Interviewer: What is the target?

Designer: A DUF424 family protein from the DPANN group, possibly a single domain of it. The binder is an antibody Fv.

Interviewer: The target sequence is: MVAVADKELIGKKFKFRNTDFFVNPRFYKGRSASEKEIIVLLKSAVSMNLVGAKSVACGKSSGAISDENILMISKKVPHAQAIVMQI

The starting Fv is: VH: QVQLVQSGAEVKKPGASVKVSCKASGYTGFIPLMHWVRQAPGQGLEWMGEIILMLGKNNYNEKFKSRVTMTRDTSTSTVYMELSSLRSEDTAVYYCARYGPKQALDLWGQGTTVTVSS VL: DIQMTQSPSSLSASVGDRVTITCRASQGIDDDLAWYQQKPGKAPKLLIYSASKLHTGVPSRFSGSGSGTDFTFTISSLQPEDIATYYCQQYKEIPFTFGQGTKLEIK

Backbone model:
């Protein structure tokens, strides 16, 4: 599992329907990385969990995420997940 | 081309259950959220609930909450809606519909006719 | 629950006419409103989302306006293929709710 969130979203909570969506620092905790570094990491990931416009854009650039896979948890915050089949 | 393909028509007796499937084809990943909407003959559209596949949560319309279950099979990209304790007023066409990136129901299955009769 | 009231319930118009359908929410829903077209025996088809935005591939003769509680759907010049039932739907909060529908017929 590769978990990536936009830095400014870490620790924030969003209401989506009757569900609290928490950008949990323990789950998305890690070092800062450039978009290029993240795209490379996601190309080899078995699974991914992405929150925020920059993070989801990296997922799209990696080829694992398309528009049909994106859930808008608020008007400005996309969320996407993928599981990549292993050969 | 992304499509939602539903299971075939069903005829049931009162008190039985029905399980309608909705398979997403042409997707390259997970569908984040699926809705179920029904339409009785000559009537309008009625929202039954949703399965938020990405968050592992379900929200049901209170009208159906005691009788409806929505589930998924990740390996086949299929979602299911099961309605139990069927009554004649449950006779309807049942649709699955995608909540798309534009936050509206932009892709609908073809519908599954469920007829409940003695 | 948010109730959606459509007006009129049915409408008869001629090809080329301007057609207007209204939808009223029982409480404010911002612009979280969609319009659907349903032809007999078919699934509904999204026309308009966010009250006024055209869905991809929808002809420009279709339009929507409004915010809050009062919404309008317009066909600027009615075409024969526009015979259908039209539904508004709020998606501000669950349970999502639809208007009762407006059946549009050609004179």
């Amino acid at each position: 599992m590769v978990a990536v969130a936009d830095k400014e979203l870490i620790g924030k909570k969003f209401k989506f329907r009757n569900t609290d969506f928490f950008v949990n620092p323990r789950f998305y905790k890690g070092r800062s990385a450039s978009e290029k570094e993240i795209i490379v990491l996601l190309k080899s990931a078995v699974s991914m969990n992405l929150v925020g416009a920059k993070s989801v854009a990296c997922g799209k650039s990696s080829g694992a995420i398309s528009d049909e896979n994106i859930l808008m948890i608020s008007k400005k915050v996309p969320h996407a997940q993928a599981i990549v089949m292993q050969i | 081309q992304v499509q939602l393909v539903q299971s075939g028509a069903e005829v049931k007796k009162p008190g039985a259950s029905v399980k309608v499937s909705c398979k997403a084809s042409g997707y390259t990943g997970f569908i984040p959220l699926m809705h179920w909407v029904r339409q009785a003959p000559g009537q309008g559209l009625e929202w039954m609930g949703e399965i938020i596949l990405m968050l592992g949560k379900n929200n049901y319309n209170e009208k159906f909450k005691s009788r409806v279950t929505m589930t998924r099979d990740t390996s086949t990209s299929t979602v299911y809606m099961e309605l139990s304790s069927l009554r004649s007023e449950d006779t309807a066409v049942y649709y699955c519909a995608r909540y798309g990136p534009k936050q509206a129901l932009d892709l609908w299955g073809q519908g599954t006719t469920v007829t409940v009769s003695s | 629950d948010i109730q959606m009231t459509q007006s009129p319930s049915s409408l008869s118009a001629s090809v080329g006419d301007r057609v207007t359908i209204t939808c009223r929410a029982s409480q404010g829903i911002d612009d979280d409103l969609a319009w659907y077209q349903q032809k007999p025996g078919k699934a509904p088809k999204l026309l308009i989302y966010s009250a006024s935005k055209l869905h991809t591939g929808v002809p420009s003769r279709f339009s929507g306006s409004g915010s809050g509680t009062d919404f309008t759907f317009t066909i600027s010049s009615l075409q024969p293929e526009d015979i259908a039932t039209y539904y508004c739907q709020q998606y501000k909060e669950i349970p999502f709710t639809f208007g009762q529908g407006t059946k549009l017929e050609i004179k």

Where is the site?

Designer: It spans strands and loops around target residues Phe16 to Phe21, Asp67 to Lys75 and His79 to Gln81. Numbering is sequential along each chain; antibody residues carry VH or VL, and unlabelled residues are the target's. All structures and binding effects here are computed, not measured.

Interviewer: What does VH Ile52Leu/Tyr99Leu do?

Designer: It scores far below the starting design. VH Ile52 in CDR-H2 lies against Phe16 and Arg17, and VH Tyr99 in CDR-H3 against Arg17 and Leu71. The variant has no reliable modelled placement. Both leucines are hydrophobic, so shape may matter here.

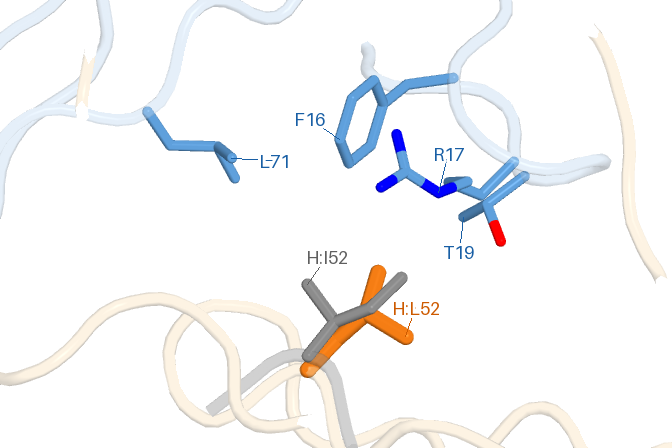
VH Ile52Leu beside Phe16, Arg17 and Leu71, with the old side chain gray, the new one orange and target residues blue. Each close-up shows one of several predicted models, with close polar atoms joined by dashes; a bond that most other predictions lack is treated as absent in the text.

Interviewer: And VH Pro101Ile/Gln103Met, in CDR-H3?

Designer: That is predicted to be beneficial and becomes the current lead. VH Ile101 keeps the proline's contact with Asp67 and adds Ile70. VH Met103 extends from Met72, which the glutamine already touches, to Ser74 and Lys75. Broader nonpolar packing probably helps.

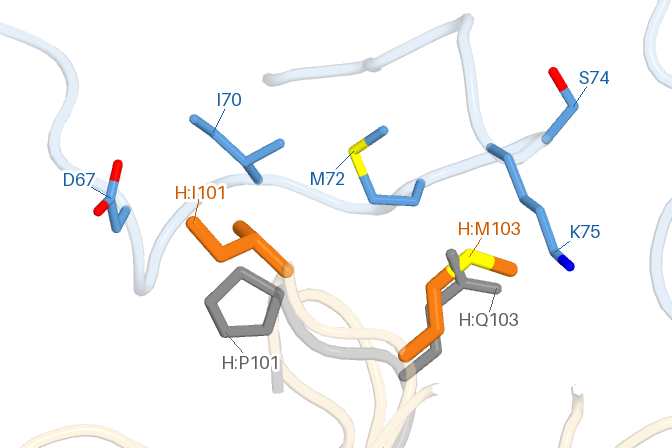
VH Pro101Ile/Gln103Met with Asp67, Ile70, Met72, Ser74 and Lys75.

Interviewer: What about VH Pro32Asp/Tyr99Asp?

Designer: It is predicted to be severely damaging. In the current lead, VH Pro32 in CDR-H1 rests on Asn69, Ile70 and Leu71, while VH Tyr99 hydrogen-bonds to Arg17. No dependable complex emerges with the aspartates. Burying charge against nonpolar residues is a plausible cost.

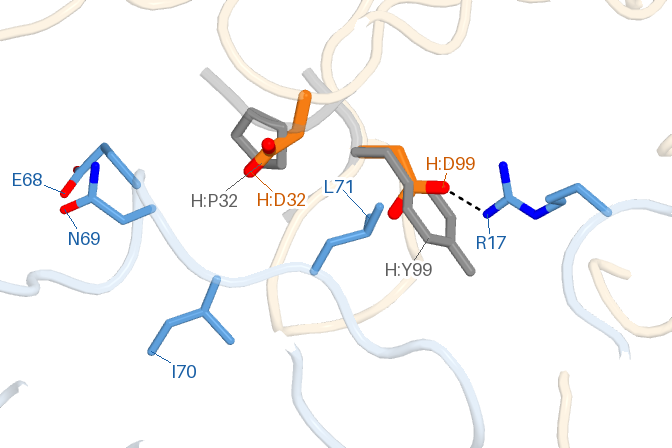
VH Pro32Asp/Tyr99Asp near Arg17, Asn69, Ile70 and Leu71.

Interviewer: How does VH Lys57Met/VL Tyr91Arg fare?

Designer: It scores above the current lead and replaces it. VH Met57 touches Thr19 as the lysine does, but without a charge. Neither residue at VL 91 makes a consistent target contact, and VH Leu33 loses Phe16, so the contacts leave the gain unexplained.

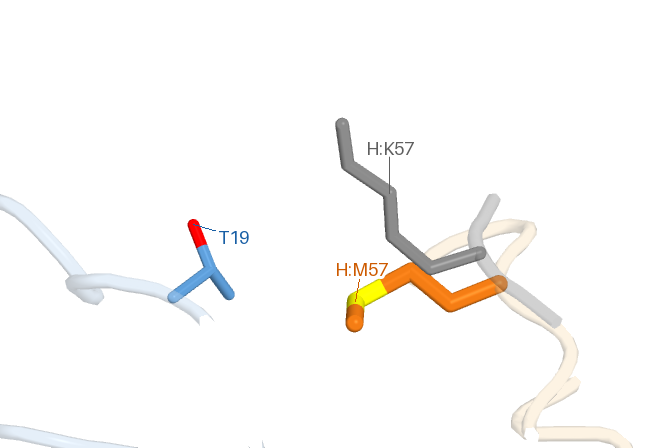
VH Lys57Met next to Thr19.

Interviewer: What happens with VH Leu55His/Ile101Tyr?

Designer: The pair is predicted to be deleterious. VH His55 keeps the leucine's contacts with Phe16 and Leu71, adds Phe21 and hydrogen-bonds to His79. VH Tyr101 adds a hydrogen bond to Asp67. However, VH Met54 loses its backbone hydrogen bond to Gln81, and VH Pro32 loses Ile70. New polar contacts need not bring a net gain.

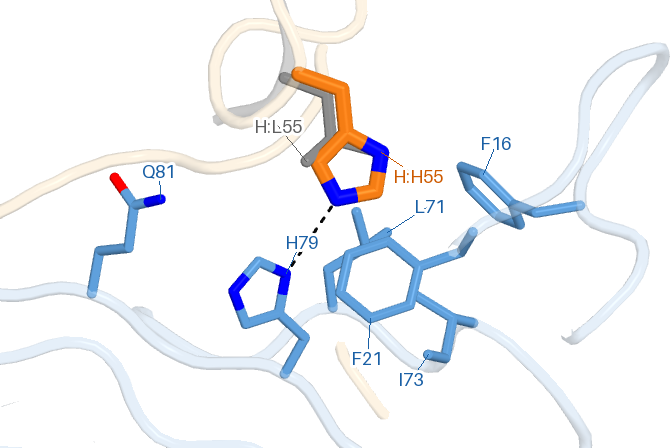
VH Leu55His among Phe16, Phe21, Leu71 and His79.

Interviewer: And VH Leu33Arg/Arg98Ser?

Designer: This variant scores far below the current lead. VH Leu33 sits on Leu71, and VH Arg98 only grazes Glu68. The substituted Fv cannot be placed with confidence. Arginine near Leu71 and the positive Arg17 may be unfavorable, though the serine could also contribute.

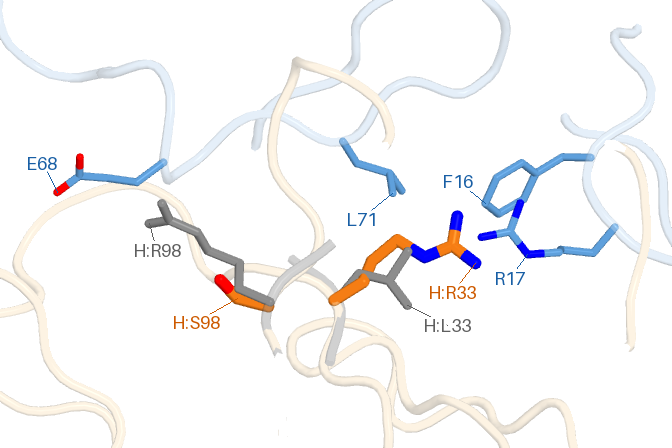
VH Leu33Arg/Arg98Ser, laid onto the earlier design's pose, with Phe16, Arg17, Glu68 and Leu71.

Interviewer: What about VH Leu55His/Met57Leu?

Designer: It is predicted to be damaging. The histidine again reaches Phe21 and bonds to His79, and VH Met54 again loses its bond to Gln81. VH Leu57 only brushes Thr19, where methionine packs against it. With both histidine variants falling behind, that polar ring may suit this hydrophobic patch poorly.

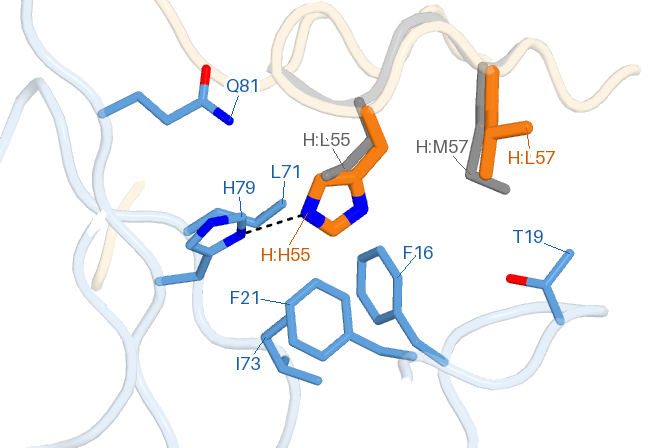
VH Leu55His/Met57Leu with Phe16, Thr19, Phe21, Leu71 and His79.

Interviewer: How does VH Ile52Trp/Ile101Val compare?

Designer: It scores far below the current lead. VH Trp52 spreads beyond Phe16 to Phe21 and Leu71, and VH Val101 adds Met72 and a backbone hydrogen bond with Ile70. Meanwhile VH Met54 loses Leu71, VH Pro32 loses Ile70, and VH Thr28 loses its backbone bond to Asn69. The bulky tryptophan may displace its neighbors.

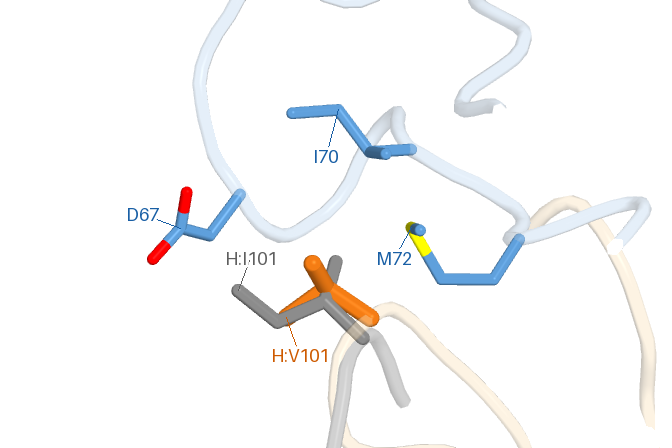
VH Ile101Val beside Asp67, Ile70 and Met72.

Interviewer: And VH Tyr27His/Ile31Leu, in CDR-H1?

Designer: That is predicted to be neutral, so the current lead stays. VH His27 still lies against Glu68 but lacks the tyrosine's hydrogen bond to its backbone. VH Leu31, like the isoleucine, hardly reaches Glu68. The VH Thr28 bond to Asn69 also goes, so these edge bonds seem dispensable.

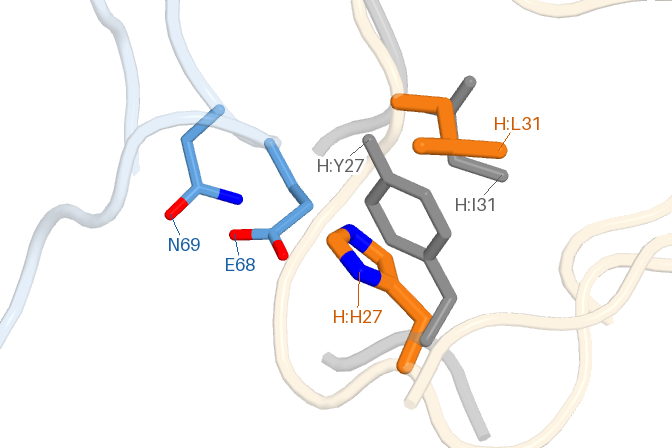
VH Tyr27His/Ile31Leu near Glu68 and Asn69.

Interviewer: What does VH Phe30Tyr/Leu55Tyr give?

Designer: It scores about level with the current lead. Either ring at VH 30 only skims Glu68, Asn69 and Gln81. VH Tyr55 adds Phe21 and His79 to the leucine's contacts, hydrogen-bonding to the latter. The backbone bonds to Asn69 and Gln81 disappear, perhaps offsetting that.

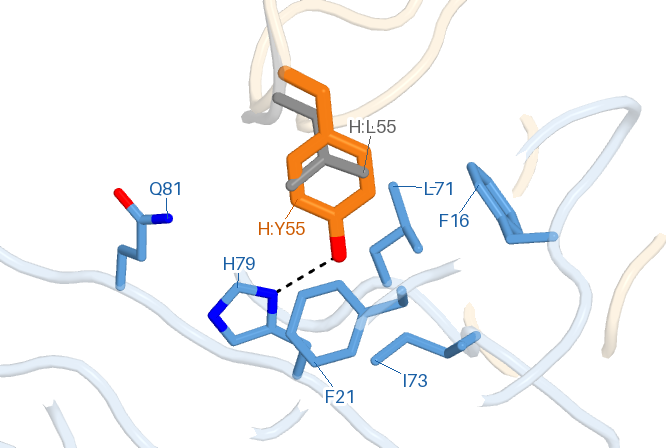
VH Leu55Tyr with Phe16, Phe21, Leu71, His79 and Gln81.

Interviewer: And VH Leu55Tyr/Ile101Tyr?

Designer: This pair is predicted to be tolerated, with no gain to keep. The tyrosines hydrogen-bond to His79 and Asp67, respectively. The variant differs from VH Leu55His/Ile101Tyr only at VH 55, so the predictions prefer tyrosine to histidine there. Both lose the Gln81 bond, so that loss alone cannot explain the histidine result.

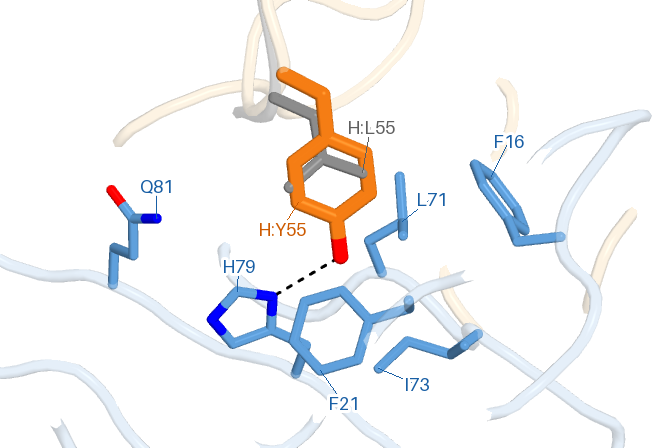
VH Leu55Tyr surrounded by Phe16, Phe21, Leu71 and His79.

Interviewer: What about VH Ile31Phe/VL Ile94Leu?

Designer: It is predicted to be advantageous and becomes the current lead. Both isoleucines make only glancing contact, whereas VH Phe31 settles against Glu68 and VL Leu94, in CDR-L3, against Arg17. Covering the hydrocarbon parts of these charged side chains may help. VH Tyr27 also switches its hydrogen bond from Glu68 to Asn69.

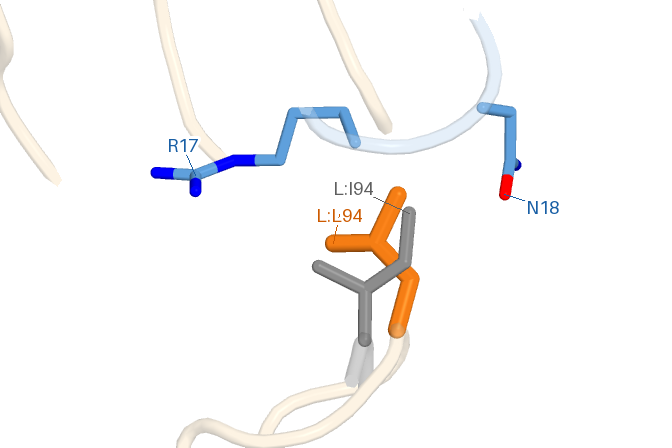
VL Ile94Leu beside Arg17 and Asn18.

Interviewer: How does VH Ile52Lys/VL Phe96Gly do?

Designer: It scores far below the current lead. VH Ile52 contacts Phe16 and VL Phe96 supports Arg17, but the variant yields no trustworthy complex. Lysine brings charge to a hydrophobic spot and glycine removes an aromatic surface; either could be responsible.

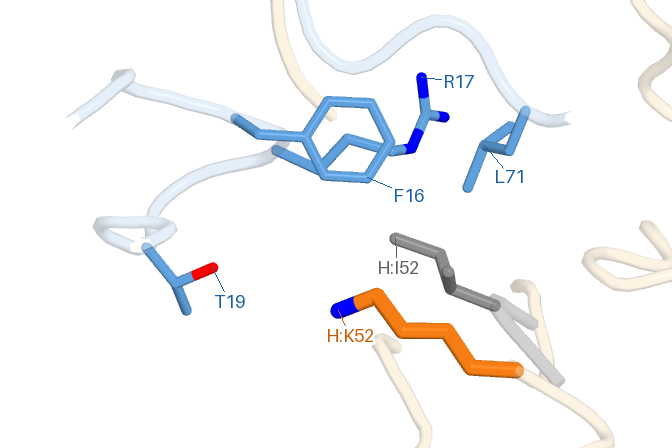
VH Ile52Lys near Phe16, Arg17, Thr19 and Leu71.

Interviewer: And VH Phe30Tyr/Glu50Leu?

Designer: That is predicted to be strongly deleterious. VH Phe30 is peripheral, while VH Glu50 forms a salt bridge with Arg17 that leucine cannot make. The variant's placement is uncertain. Since VH Tyr30 appears in an earlier neutral variant, the missing glutamate is the likelier cause.

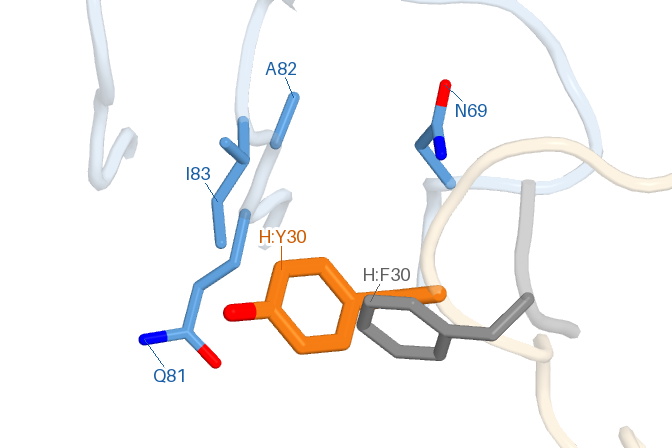
VH Phe30Tyr with Asn69, Gln81, Ala82 and Ile83.

Interviewer: What happens with VH Phe30Leu/Leu33Glu/Leu53Thr/VL Lys92Glu?

Designer: It scores above the current lead and takes its place. VH Glu33 keeps the Leu71 contact and gains a salt bridge with Arg17. VH Leu30 gives up the phenylalanine's faint contacts, and VH 53 and VL 92 make no lasting contact before or after. VH Ile52 also gains Arg17 and Leu71. The salt bridge is an appealing explanation, but no variant isolates it.

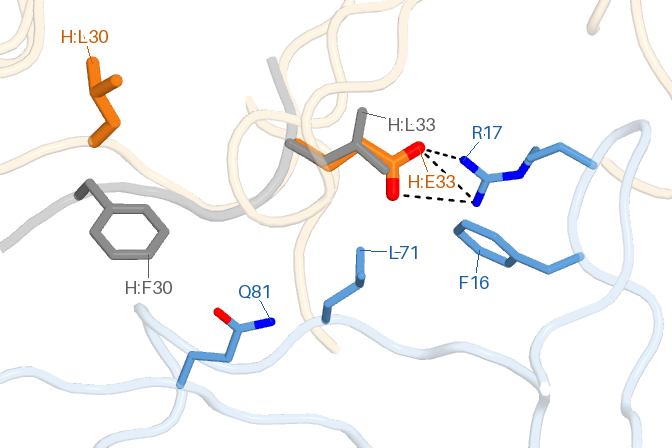
VH Leu33Glu/Phe30Leu with Phe16, Arg17, Leu71 and Gln81.

Interviewer: And VH Leu55Asp/VL Asp31Glu?

Designer: It is predicted to be highly damaging. VH Asp55 abandons the leucine's contacts with Phe16, Phe21 and Leu71, and VH Met54 loses Leu71 and Ala80. In CDR-L1, VL Glu31 loses the salt bridge to Lys75, although VL Asp30 picks one up. A carboxylate probably suits the hydrophobic patch badly.

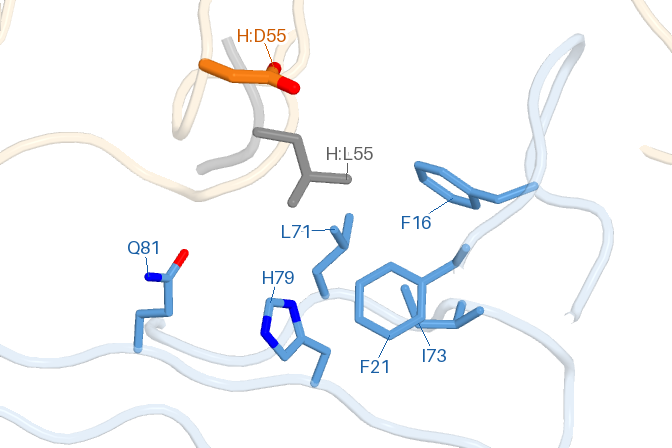
VH Leu55Asp near Phe16, Phe21, Leu71 and His79.

Interviewer: Which design is best overall?

Designer: The one combining VH Phe30Leu/Ile31Phe/Leu33Glu/Leu53Thr/Lys57Met/Pro101Ile/Gln103Met with VL Tyr91Arg/Lys92Glu/Ile94Leu. It scores far above the start, with a confidently predicted interface.

Its sequence is: VH: QVQLVQSGAEVKKPGASVKVSCKASGYTGLFPEMHWVRQAPGQGLEWMGEIITMLGMNNYNEKFKSRVTMTRDTSTSTVYMELSSLRSEDTAVYYCARYGIKMALDLWGQGTTVTVSS VL: DIQMTQSPSSLSASVGDRVTITCRASQGIDDDLAWYQQKPGKAPKLLIYSASKLHTGVPSRFSGSGSGTDFTFTISSLQPEDIATYYCQQREELPFTFGQGTKLEIK

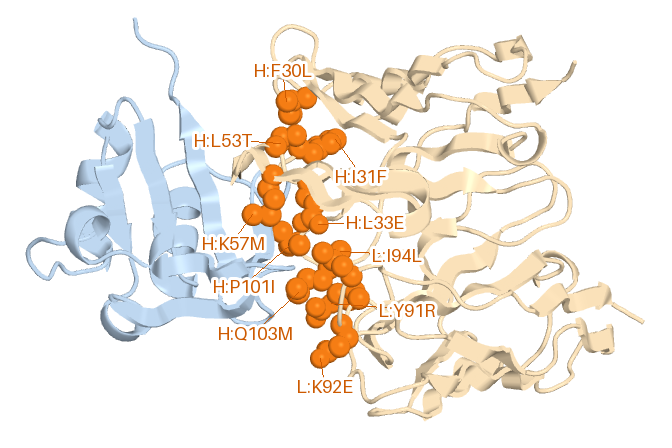
The whole final complex, with the target pale blue, the binder pale orange and side chains that differ from the start as orange spheres.

Interviewer: What does this target want from a binder?

Designer: The predictions favor hydrophobic cover for Phe16, Phe21 and Leu71, supplied by VH Pro32, Ile52, Met54 and Leu55, with tyrosine tolerated at VH 55. Nonpolar VH Ile101 and Met103 extend the packing along Asp67 to Lys75, and VH Met57 covers Thr19.

Around that, they favor complementary charges with packing alongside. Arg17 pairs with VH Glu33 and Glu50 and rests against VL Leu94 and Phe96. Lys75 pairs with VL Asp31 and Asp32. Glu68 pairs with VH Arg98, with aromatic VH Tyr27 and Phe31 beside it.

Because substitutions come in groups, individual assignments remain inferences. Still, the predictions argue against charge at VH 32, 52 or 55, histidine at VH 55, arginine at VH 33, replacing VH Ile52 or Tyr99, and stripping Arg17 of its acidic or aromatic partners.